Student: The target is DhaS, the dihydroxyacetone kinase transcriptional activator from Holdemania, or possibly one domain of it.

Its sequence: MADLTKKAIAEGLKELCHHKDFNKISVRDITEQCGLNRQTFYYHFQDKYELLDWIYYQEGFVYLASDVTFDNWHEHMEKLLEMMRENQIFYENTISASPQCFEDYLFQITCTLFEEAIQRLDSSLRLKEDDVKLYSRFYSYGMCGIIRDWVRSGMKENPKSLSLRIRKLANDSEKMASLRLQGQF

The starting 68-residue minibinder: SKSENEIKAEKLLKDLEAGKLKDKFTKEQNEILKKALRNSLERIANGPDSASGRFGKLIVKFIVKFAQ

Computed backbone of the complex, before any changes:
Amino acid sequence: MADLTKKAIAEGLKELCHHKDFNKISVRDITEQCGLNRQTFYYHFQDKYELLDWIYYQEGFVYLASDVTFDNWHEHMEKLLEMMRENQIFYENTISASPQCFEDYLFQITCTLFEEAIQRLDSSLRLKEDDVKLYSRFYSYGMCGIIRDWVRSGMKENPKSLSLRIRKLANDSEKMASLRLQGQF
Amino acid sequence: SKSENEIKAEKLLKDLEAGKLKDKFTKEQNEILKKALRNSLERIANGPDSASGRFGKLIVKFIVKFAQ
Repeated sequence: MADLTKKAIAEGLKELCHHKDFNKISVRDITEQCGLNRQTFYYHFQDKYELLDWIYYQEGFVYLASDVTFDNWHEHMEKLLEMMRENQIFYENTISASPQCFEDYLFQITCTLFEEAIQRLDSSLRLKEDDVKLYSRFYSYGMCGIIRDWVRSGMKENPKSLSLRIRKLANDSEKMASLRLQGQF
Repeated sequence: SKSENEIKAEKLLKDLEAGKLKDKFTKEQNEILKKALRNSLERIANGPDSASGRFGKLIVKFIVKFAQ
């Protein structure tokens, strides 16, 4: 029952995003759209950014959190990108106006996955801990940037094609690490 | 030693498996959450300080935060 109220609030925000930039949407606009009062909104969310965080989690990032591994993440990424494209106006509006909420979540997941991948290789490469962290951050920022650009350009490339191209980039990065190992021995 | 989030995650999984949260989550959400919790808790159990275990801890943290 409590999640029905949160869902109604979320649908109110989504409807408003068809007509108004997220930066200009107030809590009052949202409560008027969904027929609730401000006290009901603040019982569930501290502000519209916490609401946005909740929507991103419930509708997208849960796919990245399920049974994701280094070997299957591209399939999960494809599902996320498909969902975003099905809700294009909402994601274009909110990510363009406030990219931090989306990118922080995506960054944490991808950075930790890249750490796992590099640590798997690290037993062979003997990398410093600081270098593992640097490489993981490098690839995660790159992935977030690619997805952000895809959103801002109107989501034109289909999700399967984009996810496979990002996967190829990750595979090429692993190949580069293997070549470095050969040069160290 | 289990963290507070791991204890909450184990209880959440038990409740989801018992069907106690049908009013809170849709059928699809229930299945996704069960899979994510099982996978993440297994990663933690297999090596809490490994990169895989740290990923499990991150996912548990997110699920506990947003399942409230």

Where does it sit?

Tutor: Its second and third helices lie on a mostly helical surface, where the target's Tyr57, Val62, Val68, Tyr105 and Ile109 are bordered by acidic Asp53, Asp67, Glu115 and Glu116. All structures and binding effects here are computed estimates, which only experiments could confirm.

Student: Would you keep or drop a variant changing the binder's glutamine 29 to glutamate and leucine 33 to histidine?

Tutor: Keep it; predicted binding improves greatly. Both original helix 2 residues only graze the target. Glu29 now forms a salt bridge with the target's Lys7, while His33 hydrogen-bonds to Tyr57 and rests against Val62. Either mutation could be responsible, and both enter the parent sequence.

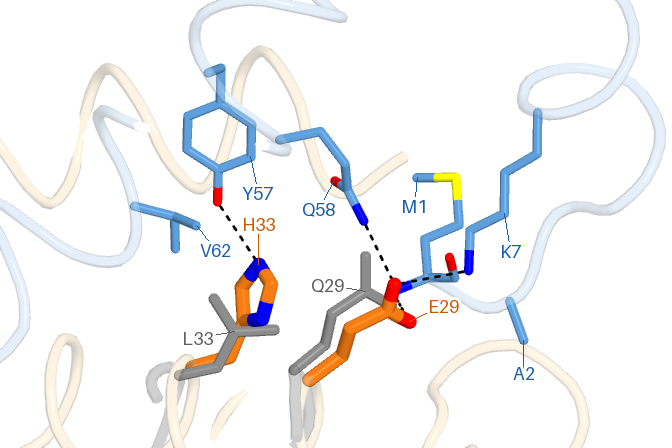
Glutamine 29 to glutamate and leucine 33 to histidine near Lys7, Tyr57 and Val62, with old side chains gray, new ones orange and target residues blue. These views use one predicted model apiece and draw its polar contacts as dashes; the discussion ignores those that don't recur across predictions.

Student: With glutamate 28 to valine and alanine 51 to threonine, is it a weaker or stronger partner?

Tutor: Much weaker, it is predicted, with no reliable placement on the target. In the parent, Glu28 brushes the target's Tyr63, and Ala51, in helix 3, nestles against Glu115 and Glu116. Branched threonine may crowd that spot, though valine could also contribute.

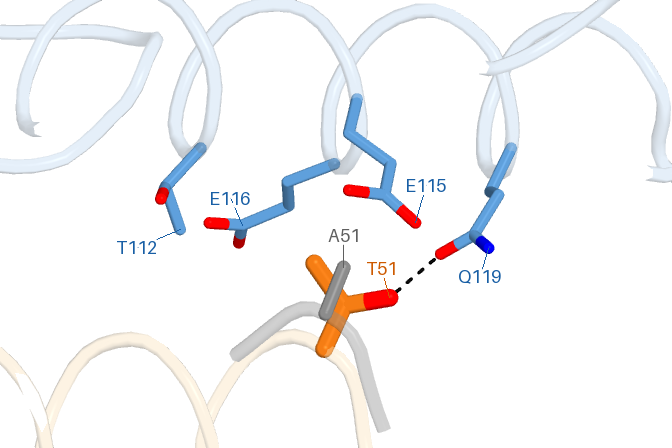
Alanine 51 to threonine, with the target's Glu115, Glu116 and Gln119.

Student: I'm worried alanine 36 to methionine and lysine 65 to valine might wreck binding. Should I be?

Tutor: Yes, binding is predicted to worsen sharply. In helix 2, Ala36 touches the target's Ser66; methionine also reaches Val62 and Ala65, but the binder's Ile32, His33 and Ile59 each lose a contact. In helix 3, valine gives up Lys65's hydrogen bond to the target's Tyr105. Crowding, the missing bond or both could explain it.

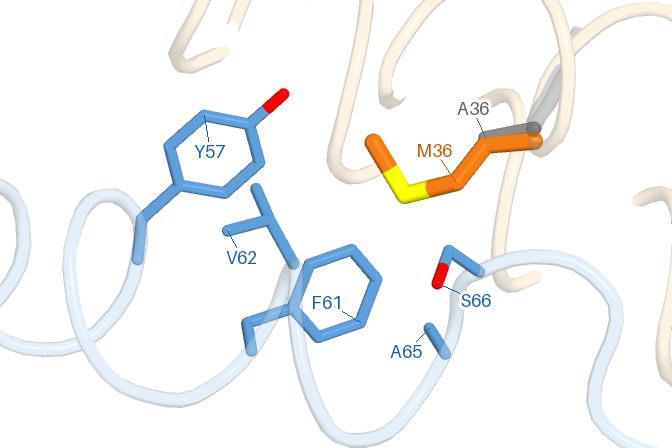
Alanine 36 to methionine, with the target's Val62, Ala65 and Ser66.

Student: Does threonine 26 to glutamine with alanine 51 to asparagine retain, exceed or fall short of the parent's binding?

Tutor: It falls far short in the prediction, and no convincing complex emerges. Thr26, in a loop, only skims the target's Ala2 and Lys7. I suspect the larger residue at 51, against the target's Glu115 and Glu116, but again it doesn't change alone.

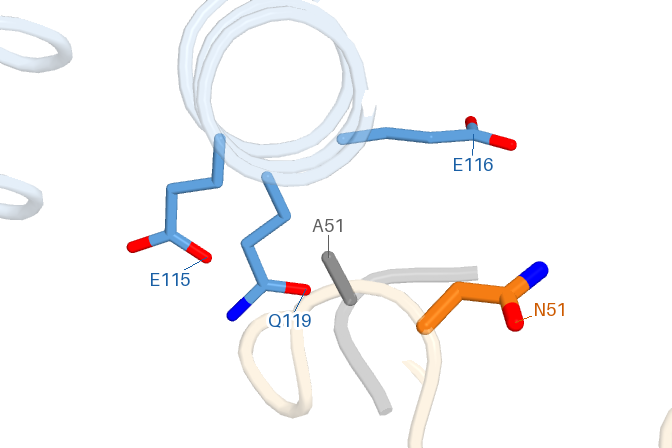
Alanine 51 to asparagine, overlaid on the parent's pose beside the target's Glu115, Glu116 and Gln119.

Student: Suppose we change arginine 43 to lysine. What happens to binding?

Tutor: It is expected to weaken. From helix 2, Arg43 hydrogen-bonds to the backbone of the target's Val68 and pairs with Glu116. Lysine keeps the charge but hardly reaches either. Arginine's longer, forked side chain probably lets it serve both partners.

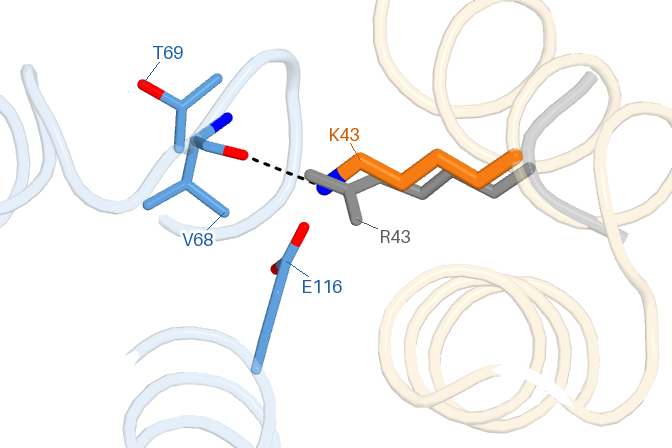
Arginine 43 to lysine, with the target's Val68 and Glu116.

Student: Which direction does affinity move with lysine 24 to tyrosine and glutamate 29 to valine?

Tutor: Steeply downward, as modelled, leaving no dependable pose. The loop residue Lys24 bonds to the target's Met1 through its backbone, which tyrosine could in principle also do. Valine cannot replace Glu29's salt bridge to Lys7, making it the likelier cause.

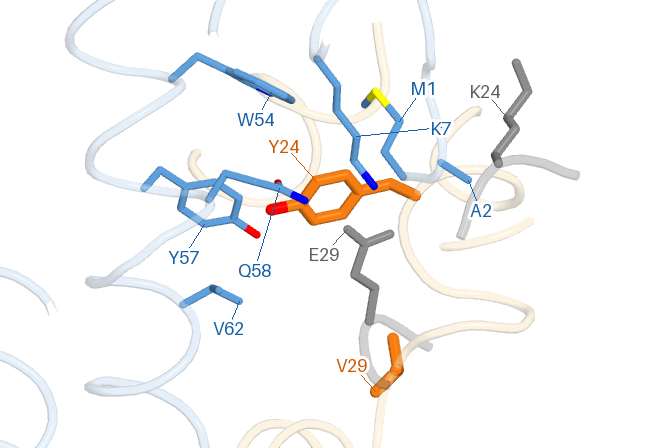
Lysine 24 to tyrosine and glutamate 29 to valine, overlaid on the parent's pose near the target's Met1 and Lys7.

Student: Would you keep or drop serine 52 to aspartate?

Tutor: Drop it; predicted binding suffers. Ser52, in helix 3, makes only glancing contact with the target's Glu116. Aspartate presses a negative charge against that glutamate, so repulsion is plausible. The binder's Lys65 also loses its bond to the target's Tyr105.

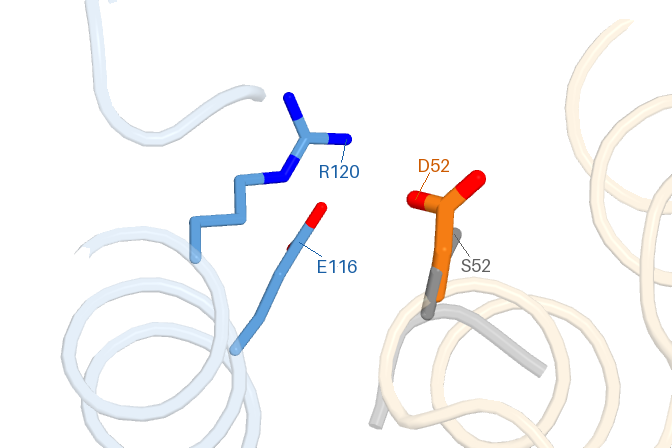
Serine 52 to aspartate, with the target's Glu116 and Arg120.

Student: Does arginine 43 to glutamine with alanine 67 to methionine make a weaker or stronger partner?

Tutor: Far weaker, the prediction suggests. Gln43 holds neither of arginine's links to the target's Val68 and Glu116. Binder position 67 has no lasting target contact before or after, so the shorter, uncharged residue at 43 probably matters more.

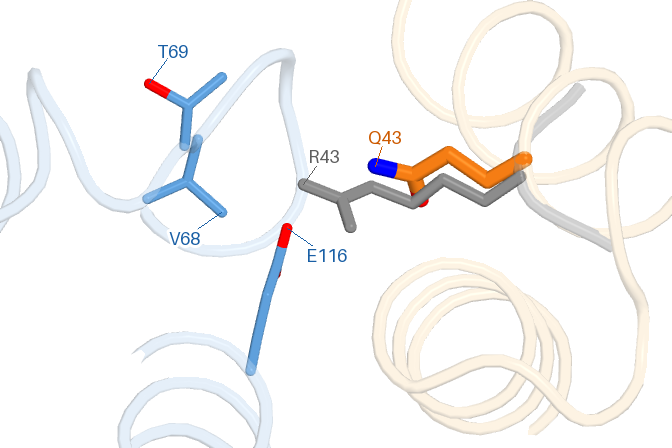
Arginine 43 to glutamine, with the target's Val68 and Glu116.

Student: Should I worry that isoleucine 32 to histidine might spoil binding?

Tutor: Yes, it is predicted to weaken binding. Ile32 lies against the target's Val62, Tyr63 and Ser66, whereas histidine keeps only Tyr63. A flat, polar ring seems to fill this largely nonpolar patch less well. The bond from the binder's Lys65 to Tyr105 disappears too.

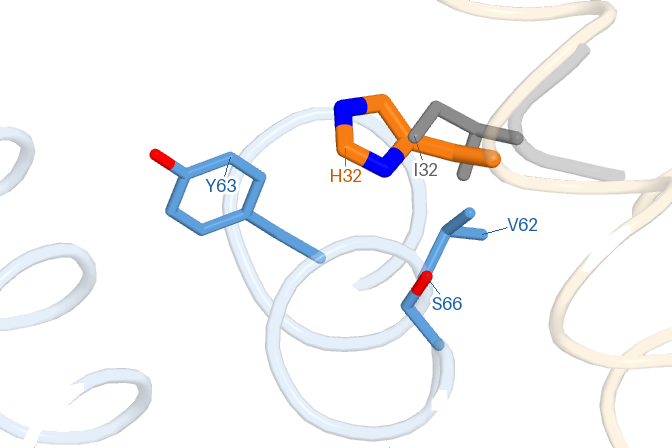
Isoleucine 32 to histidine, with the target's Val62, Tyr63 and Ser66.

Student: Does glutamate 29 to aspartate with lysine 35 to glutamate retain, exceed or fall short of the parent's binding?

Tutor: Computed binding falls well short, and the binder finds no trustworthy position. Both original helix 2 residues form salt bridges, Glu29 with the target's Lys7 and Lys35 with Asp67. Aspartate may be too short for the first, and glutamate would put like charges together at the second.

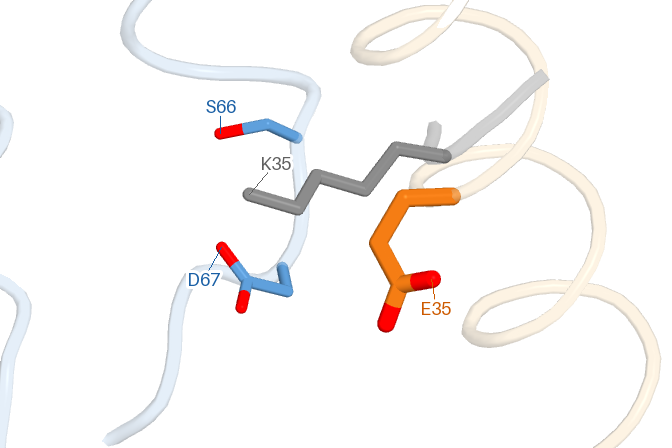
Lysine 35 to glutamate, with the target's Ser66 and Asp67.

Student: Suppose phenylalanine 66 to tryptophan is introduced. What happens to binding?

Tutor: It is predicted to improve. Near the end of helix 3, Phe66 touches the target's Asp53, Trp54, Tyr57 and Tyr105. Tryptophan keeps the first three, extends to Phe45 and Glu50, and hydrogen-bonds to Tyr105. Its larger ring and NH donor seem to suit this partly aromatic pocket. The binder's Lys65 meanwhile trades Tyr105 for a salt bridge with Asp53. Trp66 joins the parent sequence.

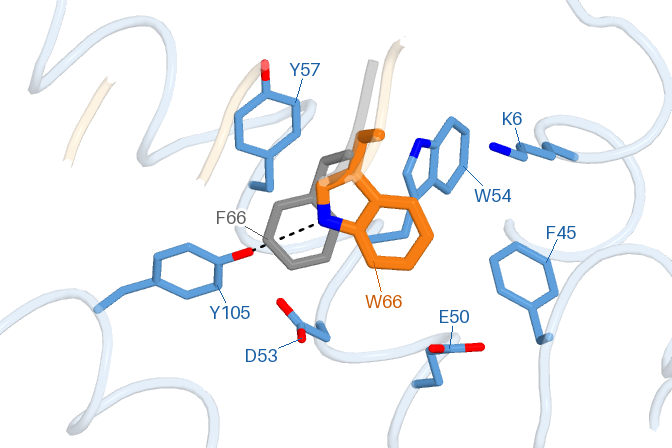
Phenylalanine 66 to tryptophan, with the target's Phe45, Glu50, Asp53, Trp54, Tyr57 and Tyr105.

Student: Which way does affinity move with serine 52 to glutamine and leucine 58 to tyrosine?

Tutor: Downward, by prediction. Gln52 gains a hydrogen bond to the target's Glu116, but the binder's Arg43 loses its salt bridge there, perhaps through competition. In helix 3, Leu58 touches the target's Gln108 and Ile109, and tyrosine keeps only Gln108. The binder's Phe55 also parts from Leu113. The losses may outweigh the new bond.

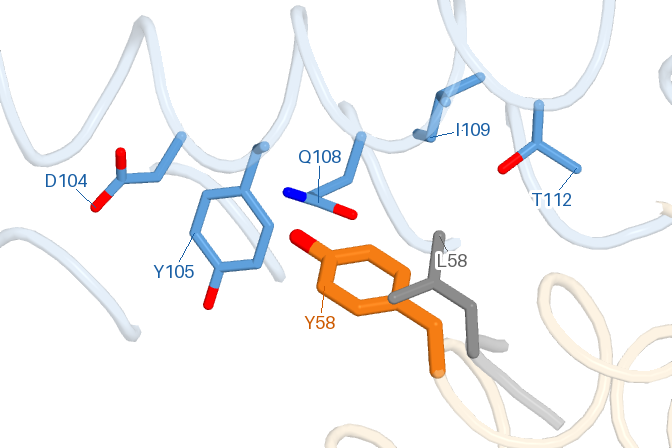
Leucine 58 to tyrosine, with the target's Tyr105, Gln108 and Ile109.

Student: Would you keep or drop glutamate 28 to aspartate with arginine 43 to methionine?

Tutor: Drop it; modelled binding suffers badly. In the current parent, Glu28 leans on the target's Tyr63, a contact the shorter aspartate loses. Methionine scarcely meets Val68 and cannot reproduce arginine's polar bonds. The binder's Lys35 also releases Asp67, so several losses probably add up.

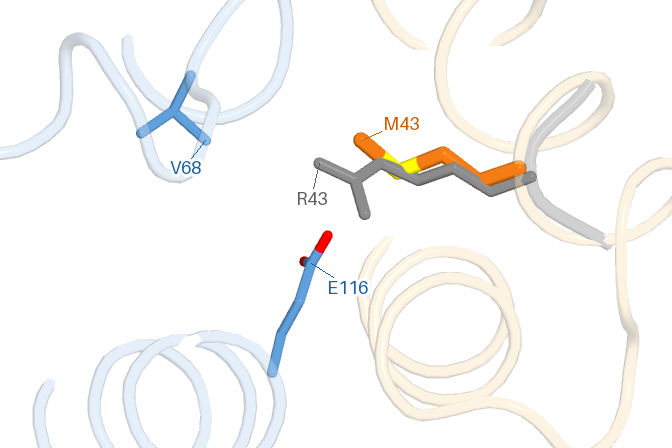
Arginine 43 to methionine, with the target's Val68 and Glu116.

Student: Is the variant with isoleucine 32 to leucine and alanine 51 to serine a weaker or stronger partner?

Tutor: Weaker, according to the prediction. Leu32 still meets the target's Val62, Tyr63 and Ser66. Ser51 stays against Glu115 and Glu116 and adds a hydrogen bond to Gln119. The contacts don't explain this decline.

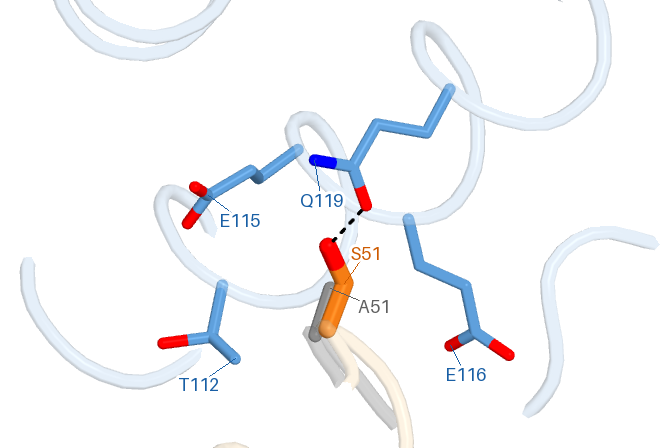
Alanine 51 to serine, with the target's Glu115, Glu116 and Gln119.

Student: I'm worried glutamate 28 to lysine and histidine 33 to phenylalanine might hurt binding. Should I be?

Tutor: Yes, a large loss is predicted. Lys28 largely slips off the target's Tyr63. Phe33 still touches Val62 but lacks the ring nitrogen for histidine's hydrogen bond to Tyr57. The binder's Trp66 also loses contact with Phe45. Either mutation could be at fault.

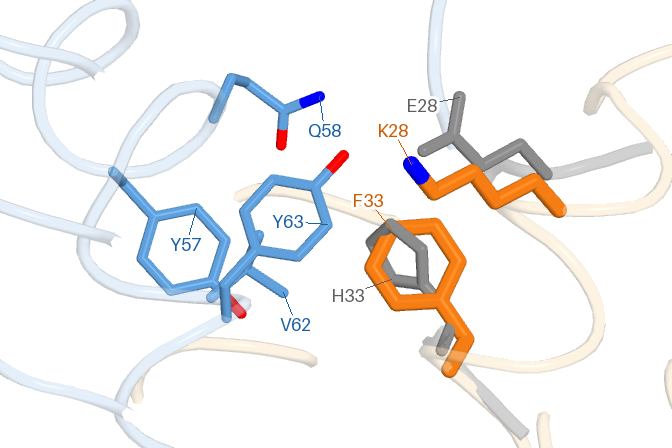
Glutamate 28 to lysine and histidine 33 to phenylalanine, with the target's Tyr57, Val62 and Tyr63.

Student: Which design comes out best overall?

Tutor: The one carrying Glu29, His33 and Trp66. It is predicted to bind far better than the start, with a confidently modelled interface.

Its sequence: SKSENEIKAEKLLKDLEAGKLKDKFTKEENEIHKKALRNSLERIANGPDSASGRFGKLIVKFIVKWAQ

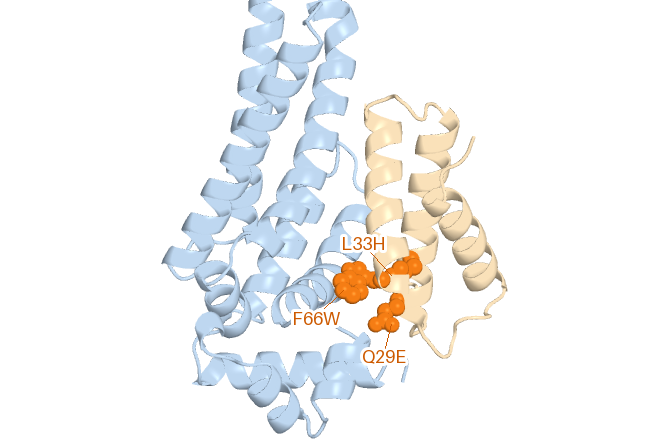
The whole final complex, with the target pale blue, the binder pale orange and side chains that differ from the start as orange spheres.

Student: So what does this target want from a binder?

Tutor: The predictions favor a nonpolar core ringed by well-placed polar groups. The binder's Ile32 covers the target's Val62 and Tyr63, while Phe55, Leu58 and Phe62 gather around Ile109, though Phe55 and Phe62 are never varied. Position 66 favors a large aromatic that can hydrogen-bond to Tyr105.

Around that core, they favor arginine at binder position 43 for the target's Val68 backbone and Glu116. With less certainty, since these change only in pairs, they favor Glu29 facing Lys7, His33 facing Tyr57, Lys35 facing Asp67, Glu28 against Tyr63 and small alanines at 36 and 51.

They disfavor replacing Arg43 even with lysine, putting histidine at 32, and placing acids beside the target's Glu116 or, probably, Asp67. An extra contact alone does not ensure better predicted binding, especially when neighbors lose theirs.